Side-chain chemistry of a minibinder against Spiroplasma RbfA

The site on the 30S ribosome-binding factor RbfA from Spiroplasma posed a problem of mixed chemistry. A binder had to cover aliphatic side chains on a helix and a tyrosine and leucine on a loop, while accommodating the charged and polar groups around them. Every structure and every effect on binding described here was predicted by computation, and none was measured.

The target sequence was: MSIIKFEQQESFLKKEITNILKKESKNILFKDITITNVKITKDNSYATISWTVYLDNLDIKTISNALEKAKGFCRSALAKTSNKYKVPELRFQYDNTNTRVKNIEEILKNIKNNNSSNE

The starting minibinder, 65 residues long, was: SSIPEQIAQIERHIREHTKRINESIDALKQLSDDEKRKILRDGIEADRDPIENLMAIYRRLKAMQ

The predicted pose of the binder on its target:
């Protein structure tokens, strides 16, 4: 029950944070970032927002600093659109690994191995 | 990196996401394990999400050529 609620809230925050950063913010640094994941602590105190870039010419440290400065803006915007729950404290984390992709690729690899073994 | 190189980076990432989506869809035809099926379905959604943003970056870069 609570796990499904966290997943729904995480999906909601992912979409809303993306919209706030890309459309409501006027910071050009955020045009080329991608929000990859949102995880909320069990007590709903913190939301960790994972982000990445796909272009190699972007300064990760500069973007990270801008995101940290944008926390208040993001929380205020979330408070106006979220009327059910307190807004968790936001923490931005640069994502240079892709655990989701690794899990998927492991499943796909095991299917291929099983097919080769049977045939 | 140059604008053409940046465009190539975006194209490669779009292809990688798309390939993984297609492989995951194909795997779901063979797979009965509910936990693994959930991982693949969630993965398809997660791979689709960035494609819109990547296409927006692509269009902006193409306009700069």
């Amino acid at each position: 029950m609570s796990i499904i609620k966290f997943e729904q809230q995480e999906s909601f925050l992912k979409k809303e944070i993306t919209n706030i950063l890309k459309k409501e913010s006027k910071n050009i640094l955020f045009k080329d970032i991608t929000i990859t994941n949102v995880k909320i602590t069990k007590d709903n105190s913190y939301a960790t927002i994972s982000w990445t870039v796909y272009l190699d010419n972007l300064d990760i440290k500069t973007i990270s600093n801008a995101l940290e400065k944008a926390k208040g803006f993001c929380r205020s915007a979330l408070a106006k659109t979220s009327n059910k729950y307190k807004v968790p404290e936001l923490r931005f984390q640069y994502d240079n690994t892709n655990t989701r992709v690794k899990n998927i690729e492991e499943i796909l690899k095991n299917i291929k191995n099983n097919n080769s073994s049977n045939e | 990196s140059s604008i053409p190189e940046q465009i190539a980076q975006i194209e490669r990432h779009i292809r990688e996401h798309t390939k993984r989506i297609n492989e995951s869809i194909d795997a779901l035809k063979q797979l009965s394990d509910d936990e693994k099926r959930k991982i693949l379905r969630d993965g398809i959604e997660a791979d689709r999400d960035p494609i819109e943003n990547l296409m927006a970056i692509y269009r902006r870069l193409k306009a700069m050529q």

The binder's first helix ran from the target loop at Y54, L55 and D56 to the target helix carrying R100, I104 and L108. Its second helix also met both regions and formed salt bridges with target E7, K14, D32 and R100. Each trial mutated the binder, starting from the running best.

The first trial changed A to I at position 46, and the modelled interaction got stronger. This second-helix alanine had rested against target R100, and isoleucine kept the same partner. Arginine has a hydrocarbon stem beneath its charged tip, and the larger side chain may have covered more of it in this setting, although no new partner appeared to explain the gain. The mutation was carried forward.

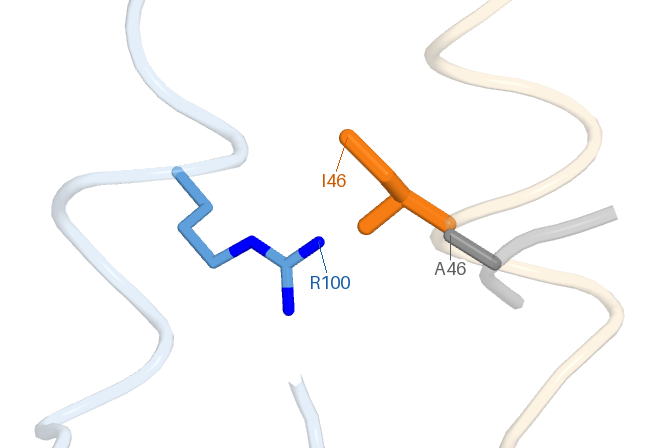
A to I at binder position 46 is shown beside target R100, with the old side chain in gray, the new one in orange and the target in blue. Here and below, any dashes link polar atoms that lie close in one sampled model; the text counts only contacts that most of the models share.

The second trial combined H to F at position 17 with P to I at position 50, and predicted affinity was higher. Binder H17, on the first helix, had hydrogen-bonded to target Y54, whereas phenylalanine packed against it. On the second helix, isoleucine retained proline's contact with Y54 and also reached target T34. A more nonpolar enclosure for the tyrosine ring plausibly helped, as might removing a proline from a helix, but the two mutations were not separated.

Elsewhere, binder Q30 regained a hydrogen bond to target N115, and binder D47 its salt bridge to target R100. Against that, binder R20 came near the like charge of R100, and binder N53 lost a hydrogen bond to the backbone of target I33. Both mutations entered the running best.

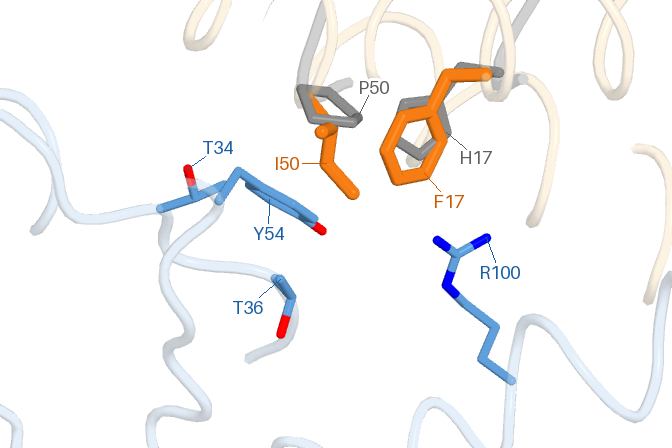
H to F at position 17 and P to I at position 50 are shown with target T34, T36, Y54 and R100.

In the third trial, K to Y at position 36 and I to A at position 46 were predicted to weaken binding greatly. Binder K36 had lain against target I107, and binder I46 against target R100. The variant could not be placed reliably, so its contacts were unknown. Since the starting design had tolerated alanine at 46, the tyrosine was the likelier suspect.

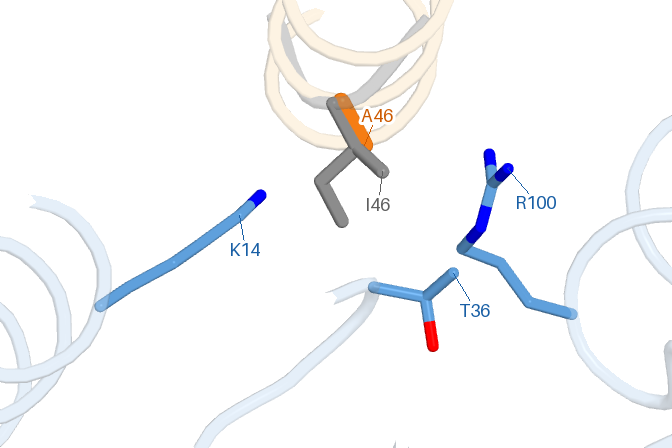
I to A at position 46 is overlaid on the earlier pose, near target K14, T36 and R100.

The fourth trial made T to S at position 18, N to D at position 22 and I to N at position 46, a set predicted to be harmless but no improvement. Positions 18 and 22 had no persistent target contact before or after. Asparagine at 46 still touched target R100 and added a hydrogen bond to target K14, so a polar group could be accommodated there. Binder R20 moved away from R100, but binder Q9 lost a hydrogen bond to target D56 and binder L40 lost target L108. These gains and losses may have cancelled, and the running best was unchanged.

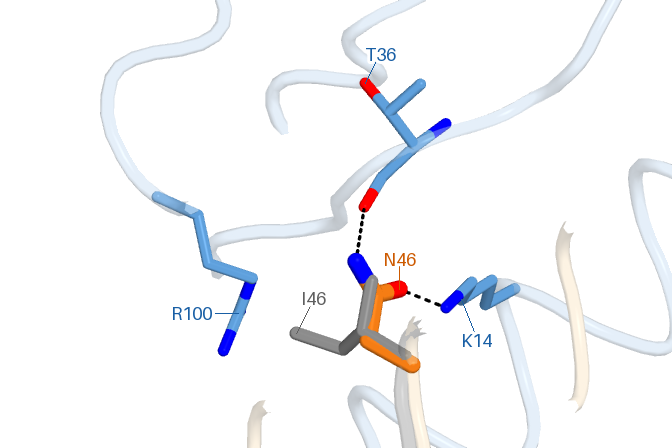
I to N at position 46 is shown with target K14, T36 and R100.

The fifth trial paired L to I at position 40 with R to G at position 60 and was strongly disfavored by the calculation. Binder L40 had nestled among target I104, I107 and L108, while binder R60 formed a salt bridge with target D32. No dependable complex emerged. Glycine cannot make that bridge and tends to destabilize helices, and isoleucine branches closer to the backbone than leucine, so either could have been responsible.

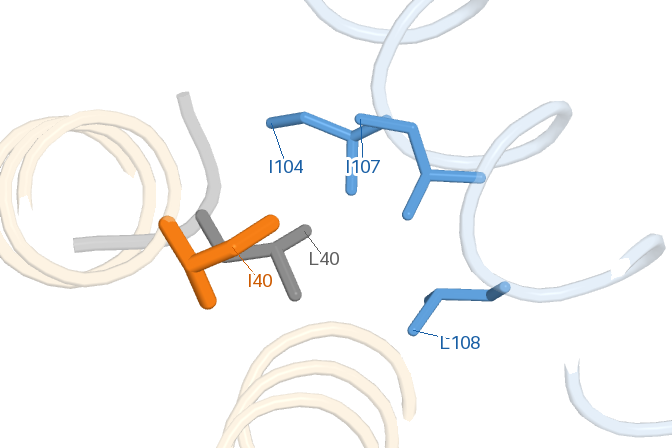
L to I at position 40 is superimposed on the earlier pose beside target I104, I107 and L108.

The sixth trial introduced F to N at position 17, D to S at position 34 and I to A at position 46, and predicted affinity was far lower. Binder D34 had made no lasting contact, but F17 had covered target Y54 and I46 had met target R100. Giving up nonpolar surface at both places was a plausible cause, though the variant's placement was too uncertain to confirm it.

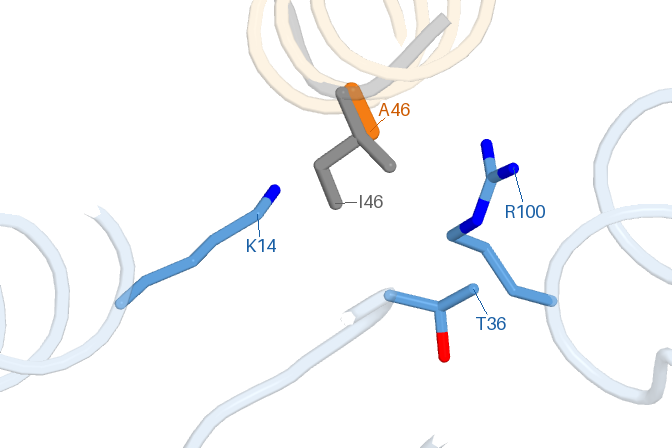
I to A at position 46 is laid onto the earlier pose with target K14, T36 and R100.

The seventh trial made I to L at position 10, Q to N at position 30 and R to K at position 60, and the modelled interaction got much weaker. The original residues had respectively packed against target L55, hydrogen-bonded to target N115 and paired with target D32. Each replacement preserved chemical class while altering shape or reach. That suggested geometry mattered somewhere among them, but there was no trustworthy pose to show where.

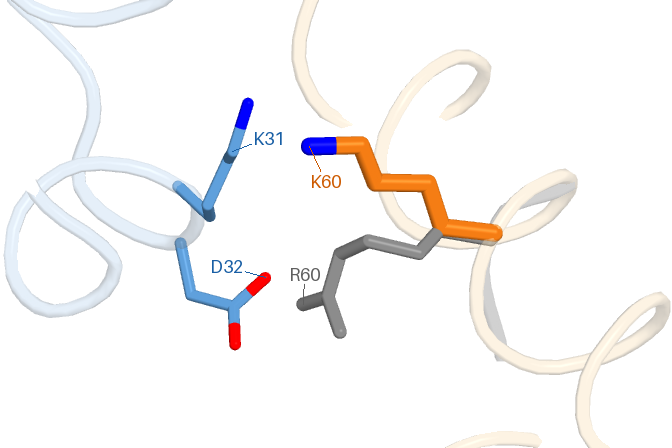
R to K at position 60 is overlaid on the earlier pose next to target K31 and D32.

The eighth trial, K to Y at position 36 alone, was predicted to be very harmful. Lysine had leaned on target I107, and with tyrosine the binder had no well-defined placement. This mutation was therefore enough to account for the third trial. A broad, rigid ring may not have fitted where a flexible chain could.

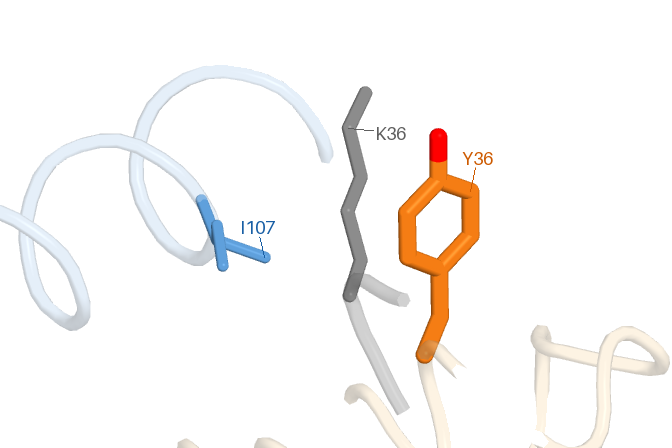
K to Y at position 36 is superimposed on the earlier pose beside target I107.

In the ninth trial, Q to Y at position 6, I to Y at position 50 and N to Q at position 53 were predicted to weaken binding sharply. Binder Q6 had touched target L55 and N57, binder I50 had contacted target T34 and Y54, and binder N53 had hydrogen-bonded to T34. All three replacements were larger, so crowding was a reasonable guess, but the calculation settled on no reliable arrangement.

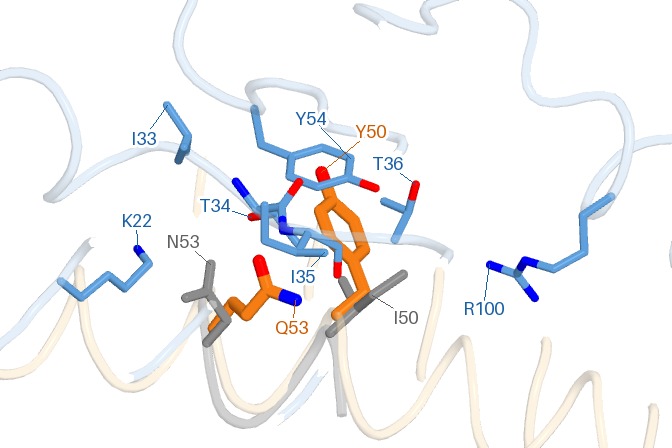
I to Y at position 50 and N to Q at position 53 are laid onto the earlier pose near target K22, T34, T36 and Y54.

The tenth trial combined I to A at position 46, D to W at position 47 and M to Q at position 64, and it was favored by the calculation. On the second helix, binder D47 had formed a salt bridge with target R100. Tryptophan instead spread across target R100, V101 and I104. Alanine at 46 still touched R100, and position 64 had no stable contact in either form. Binder I39 gained target I104, binder R20 left both I104 and the repulsive neighborhood of R100, and binder L40 lost target L108.

The likeliest reading was that an indole covering the arginine stem and adjacent aliphatic residues was worth more than the ion pair, perhaps making bulk at 46 unnecessary. Tryptophan was not tested alone, however. All three mutations were carried forward.

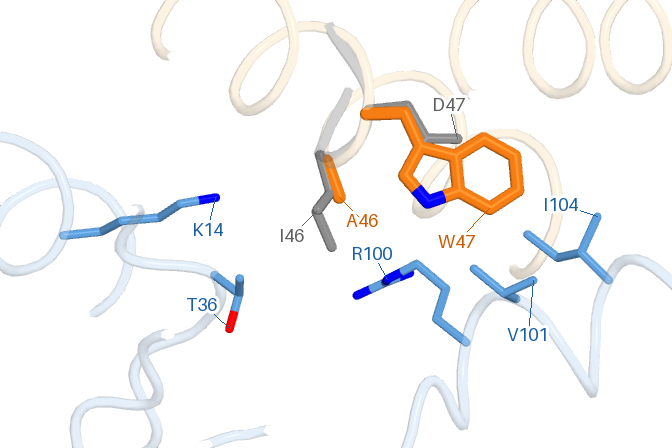
D to W at position 47 and I to A at position 46 are shown with target K14, T36, R100, V101 and I104.

The eleventh trial made K to S at position 36 and L to F at position 40, leaving predicted affinity about the same. Serine only grazed target I107, where lysine had packed. Phenylalanine kept leucine's contacts with target I104 and I107 and added L108, which binder E23 no longer touched. Packing seemed to have been redistributed along the target helix, and neither mutation was kept.

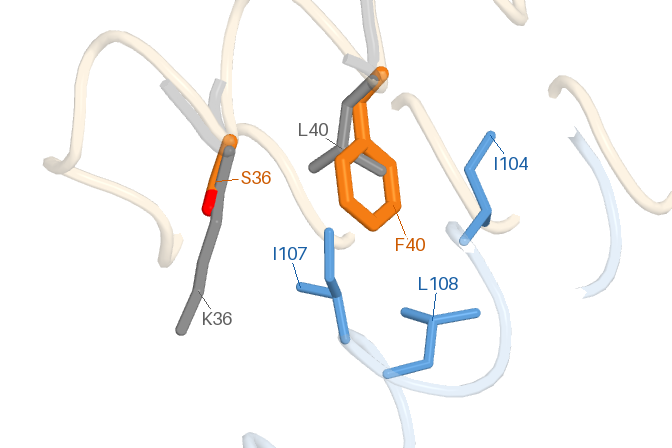
L to F at position 40 and K to S at position 36 are shown against target I104, I107 and L108.

The twelfth trial brought F to Y at position 17, K to E at position 36 and L to M at position 54, and the modelled interaction became far weaker. Glutamate still met target I107, and methionine still met target Y54. The new tyrosine, however, gave up phenylalanine's packing against Y54 and hydrogen-bonded to target N98. Its hydroxyl may have drawn the ring away, although the charge reversal at 36 or the more flexible methionine could also have contributed.

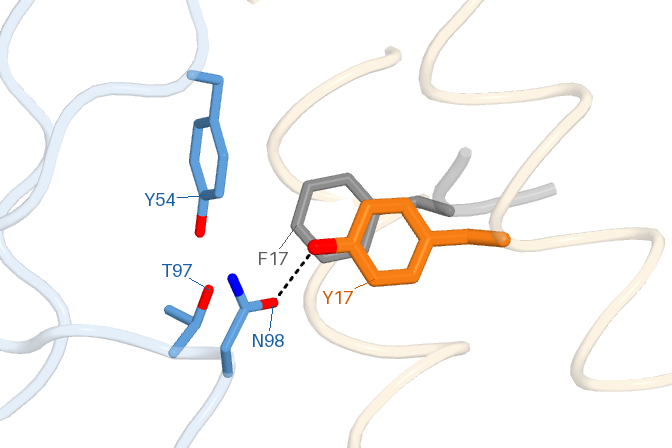
F to Y at position 17 is shown with target Y54, T97 and N98.

The thirteenth trial, Q to F at position 9 with K to L at position 36, was heavily disfavored by the calculation. Binder Q9 had lain against target L55 and D56, hydrogen-bonding to both the backbone and side chain of D56. Phenylalanine retained only packing against D56, and nearby binder H13 lost its bond to the backbone of target Y54. Leucine preserved the contact with target I107, so the lost polar grip on the loop was the more evident explanation.

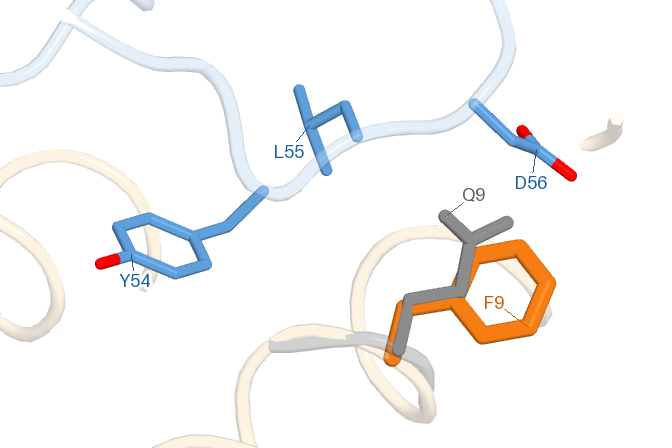
Q to F at position 9 is shown beside target Y54, L55 and D56.

The fourteenth trial changed H to L at position 13, and predicted affinity was much lower. This first-helix histidine had both packed against target Y54 and hydrogen-bonded to its backbone, whereas leucine could only pack. Binder Q9 picked up a bond to that backbone but lost one to target D56. Farther away, binder E23 and W47 lost target L108 and R100, respectively. Histidine's polar ring probably helped hold the binder in register with the loop.

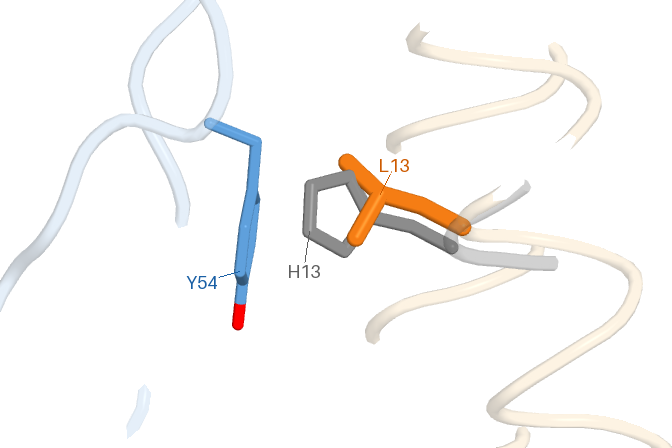
H to L at position 13 is shown with target Y54.

In the fifteenth trial, I to K at position 50 was predicted to be severely harmful. Isoleucine had sat against target Y54, and the lysine variant yielded no credible docking. Placing a charge in this snug contact probably cost more in lost hydration than the surroundings could repay.

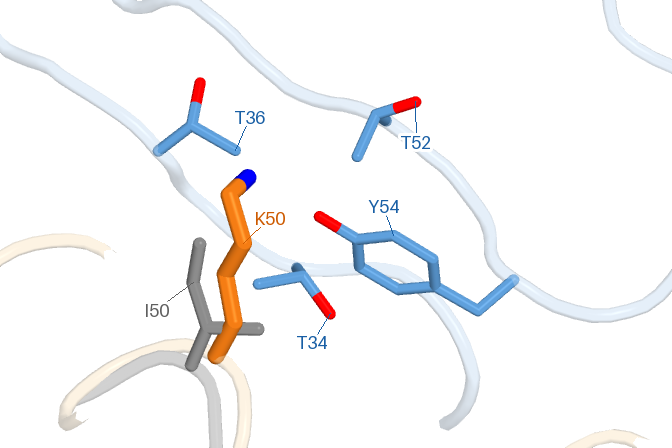
I to K at position 50 is overlaid on the earlier pose among target T34, T36, T52 and Y54.

The sixteenth trial made L to H at position 31, N to Y at position 53 and R to V at position 60, which together were predicted to weaken binding greatly. Binder L31, in the loop between the helices, had covered target I111. Binder N53 had hydrogen-bonded to target K22 and T34, and binder R60 had bridged to target D32 while lying against the similarly charged K31. Each replacement seemed a poorer chemical match for I111, T34 or D32, but the uncertain pose left the blame unassigned.

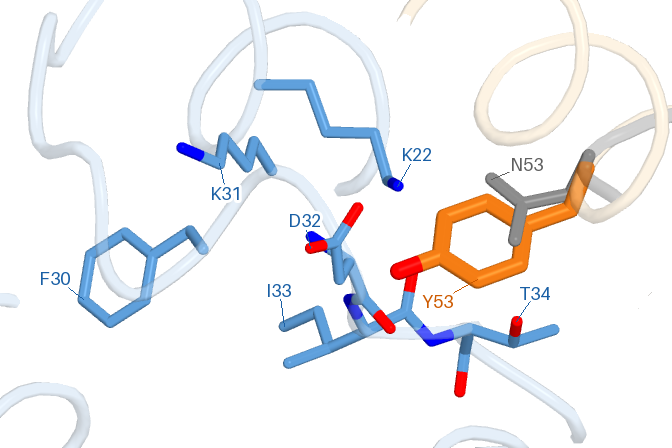
N to Y at position 53 is superimposed on the earlier pose near target K22, D32, I33 and T34.

The seventeenth trial paired Q to E at position 6 with H to M at position 13, and the modelled interaction got much weaker. Glutamate kept target L55 and added a hydrogen bond to target N57, which binder S1 now touched too. Methionine packed against target Y54 without histidine's backbone bond, and binder Q9 again bonded to that backbone instead. Binder F17, R20 and W47 lost their packing with target Y54, V101 and R100, respectively. The resemblance to the leucine variant pointed toward position 13, without clearing the glutamate.

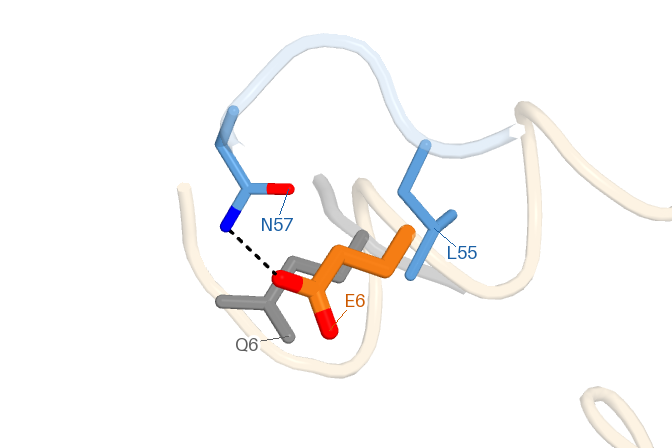
Q to E at position 6 is shown with target L55 and N57.

The overall best was the design from the tenth trial, whose predicted affinity was far higher than that of the start. It carried H to F at position 17, D to W at position 47, P to I at position 50 and M to Q at position 64, with position 46 back at alanine. Its interface was modelled with confidence.

Its sequence was: SSIPEQIAQIERHIREFTKRINESIDALKQLSDDEKRKILRDGIEAWRDIIENLMAIYRRLKAQQ

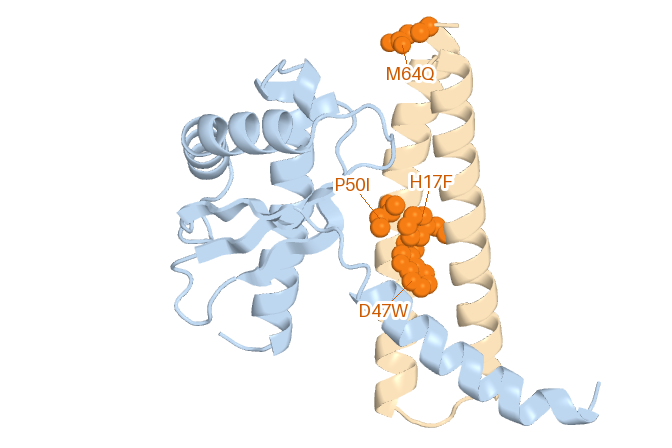
The final complex is shown with the target in pale blue, the binder in pale orange and the side chains that differ from the start as orange spheres.

Overall, the predictions favored a binder that surrounded target Y54 with nonpolar side chains, here F17, I50 and L54, while its Q9 and H13 hydrogen-bonded to the same target loop. Along the target helix from R100 to I111, they favored a broad aromatic at binder position 47 and hydrophobic residues at 31, 39 and 40. Binder position 46 accepted alanine, isoleucine or asparagine, depending on context. The favored design also retained polar pairs, none tested alone: binder R20, Q30, D49 and R60 with target E105, N115, K14 and D32, respectively, and binder N53 with target K22 and T34.

The clearest things to avoid in the binder, each disfavored as a single mutation, were leucine at 13, tyrosine at 36 and lysine at 50. Combined mutations also argued, less directly, against removing the hydrogen-bonding group at 9, adding polarity at 17, enlarging the residue at 53 or replacing the arginine at 60.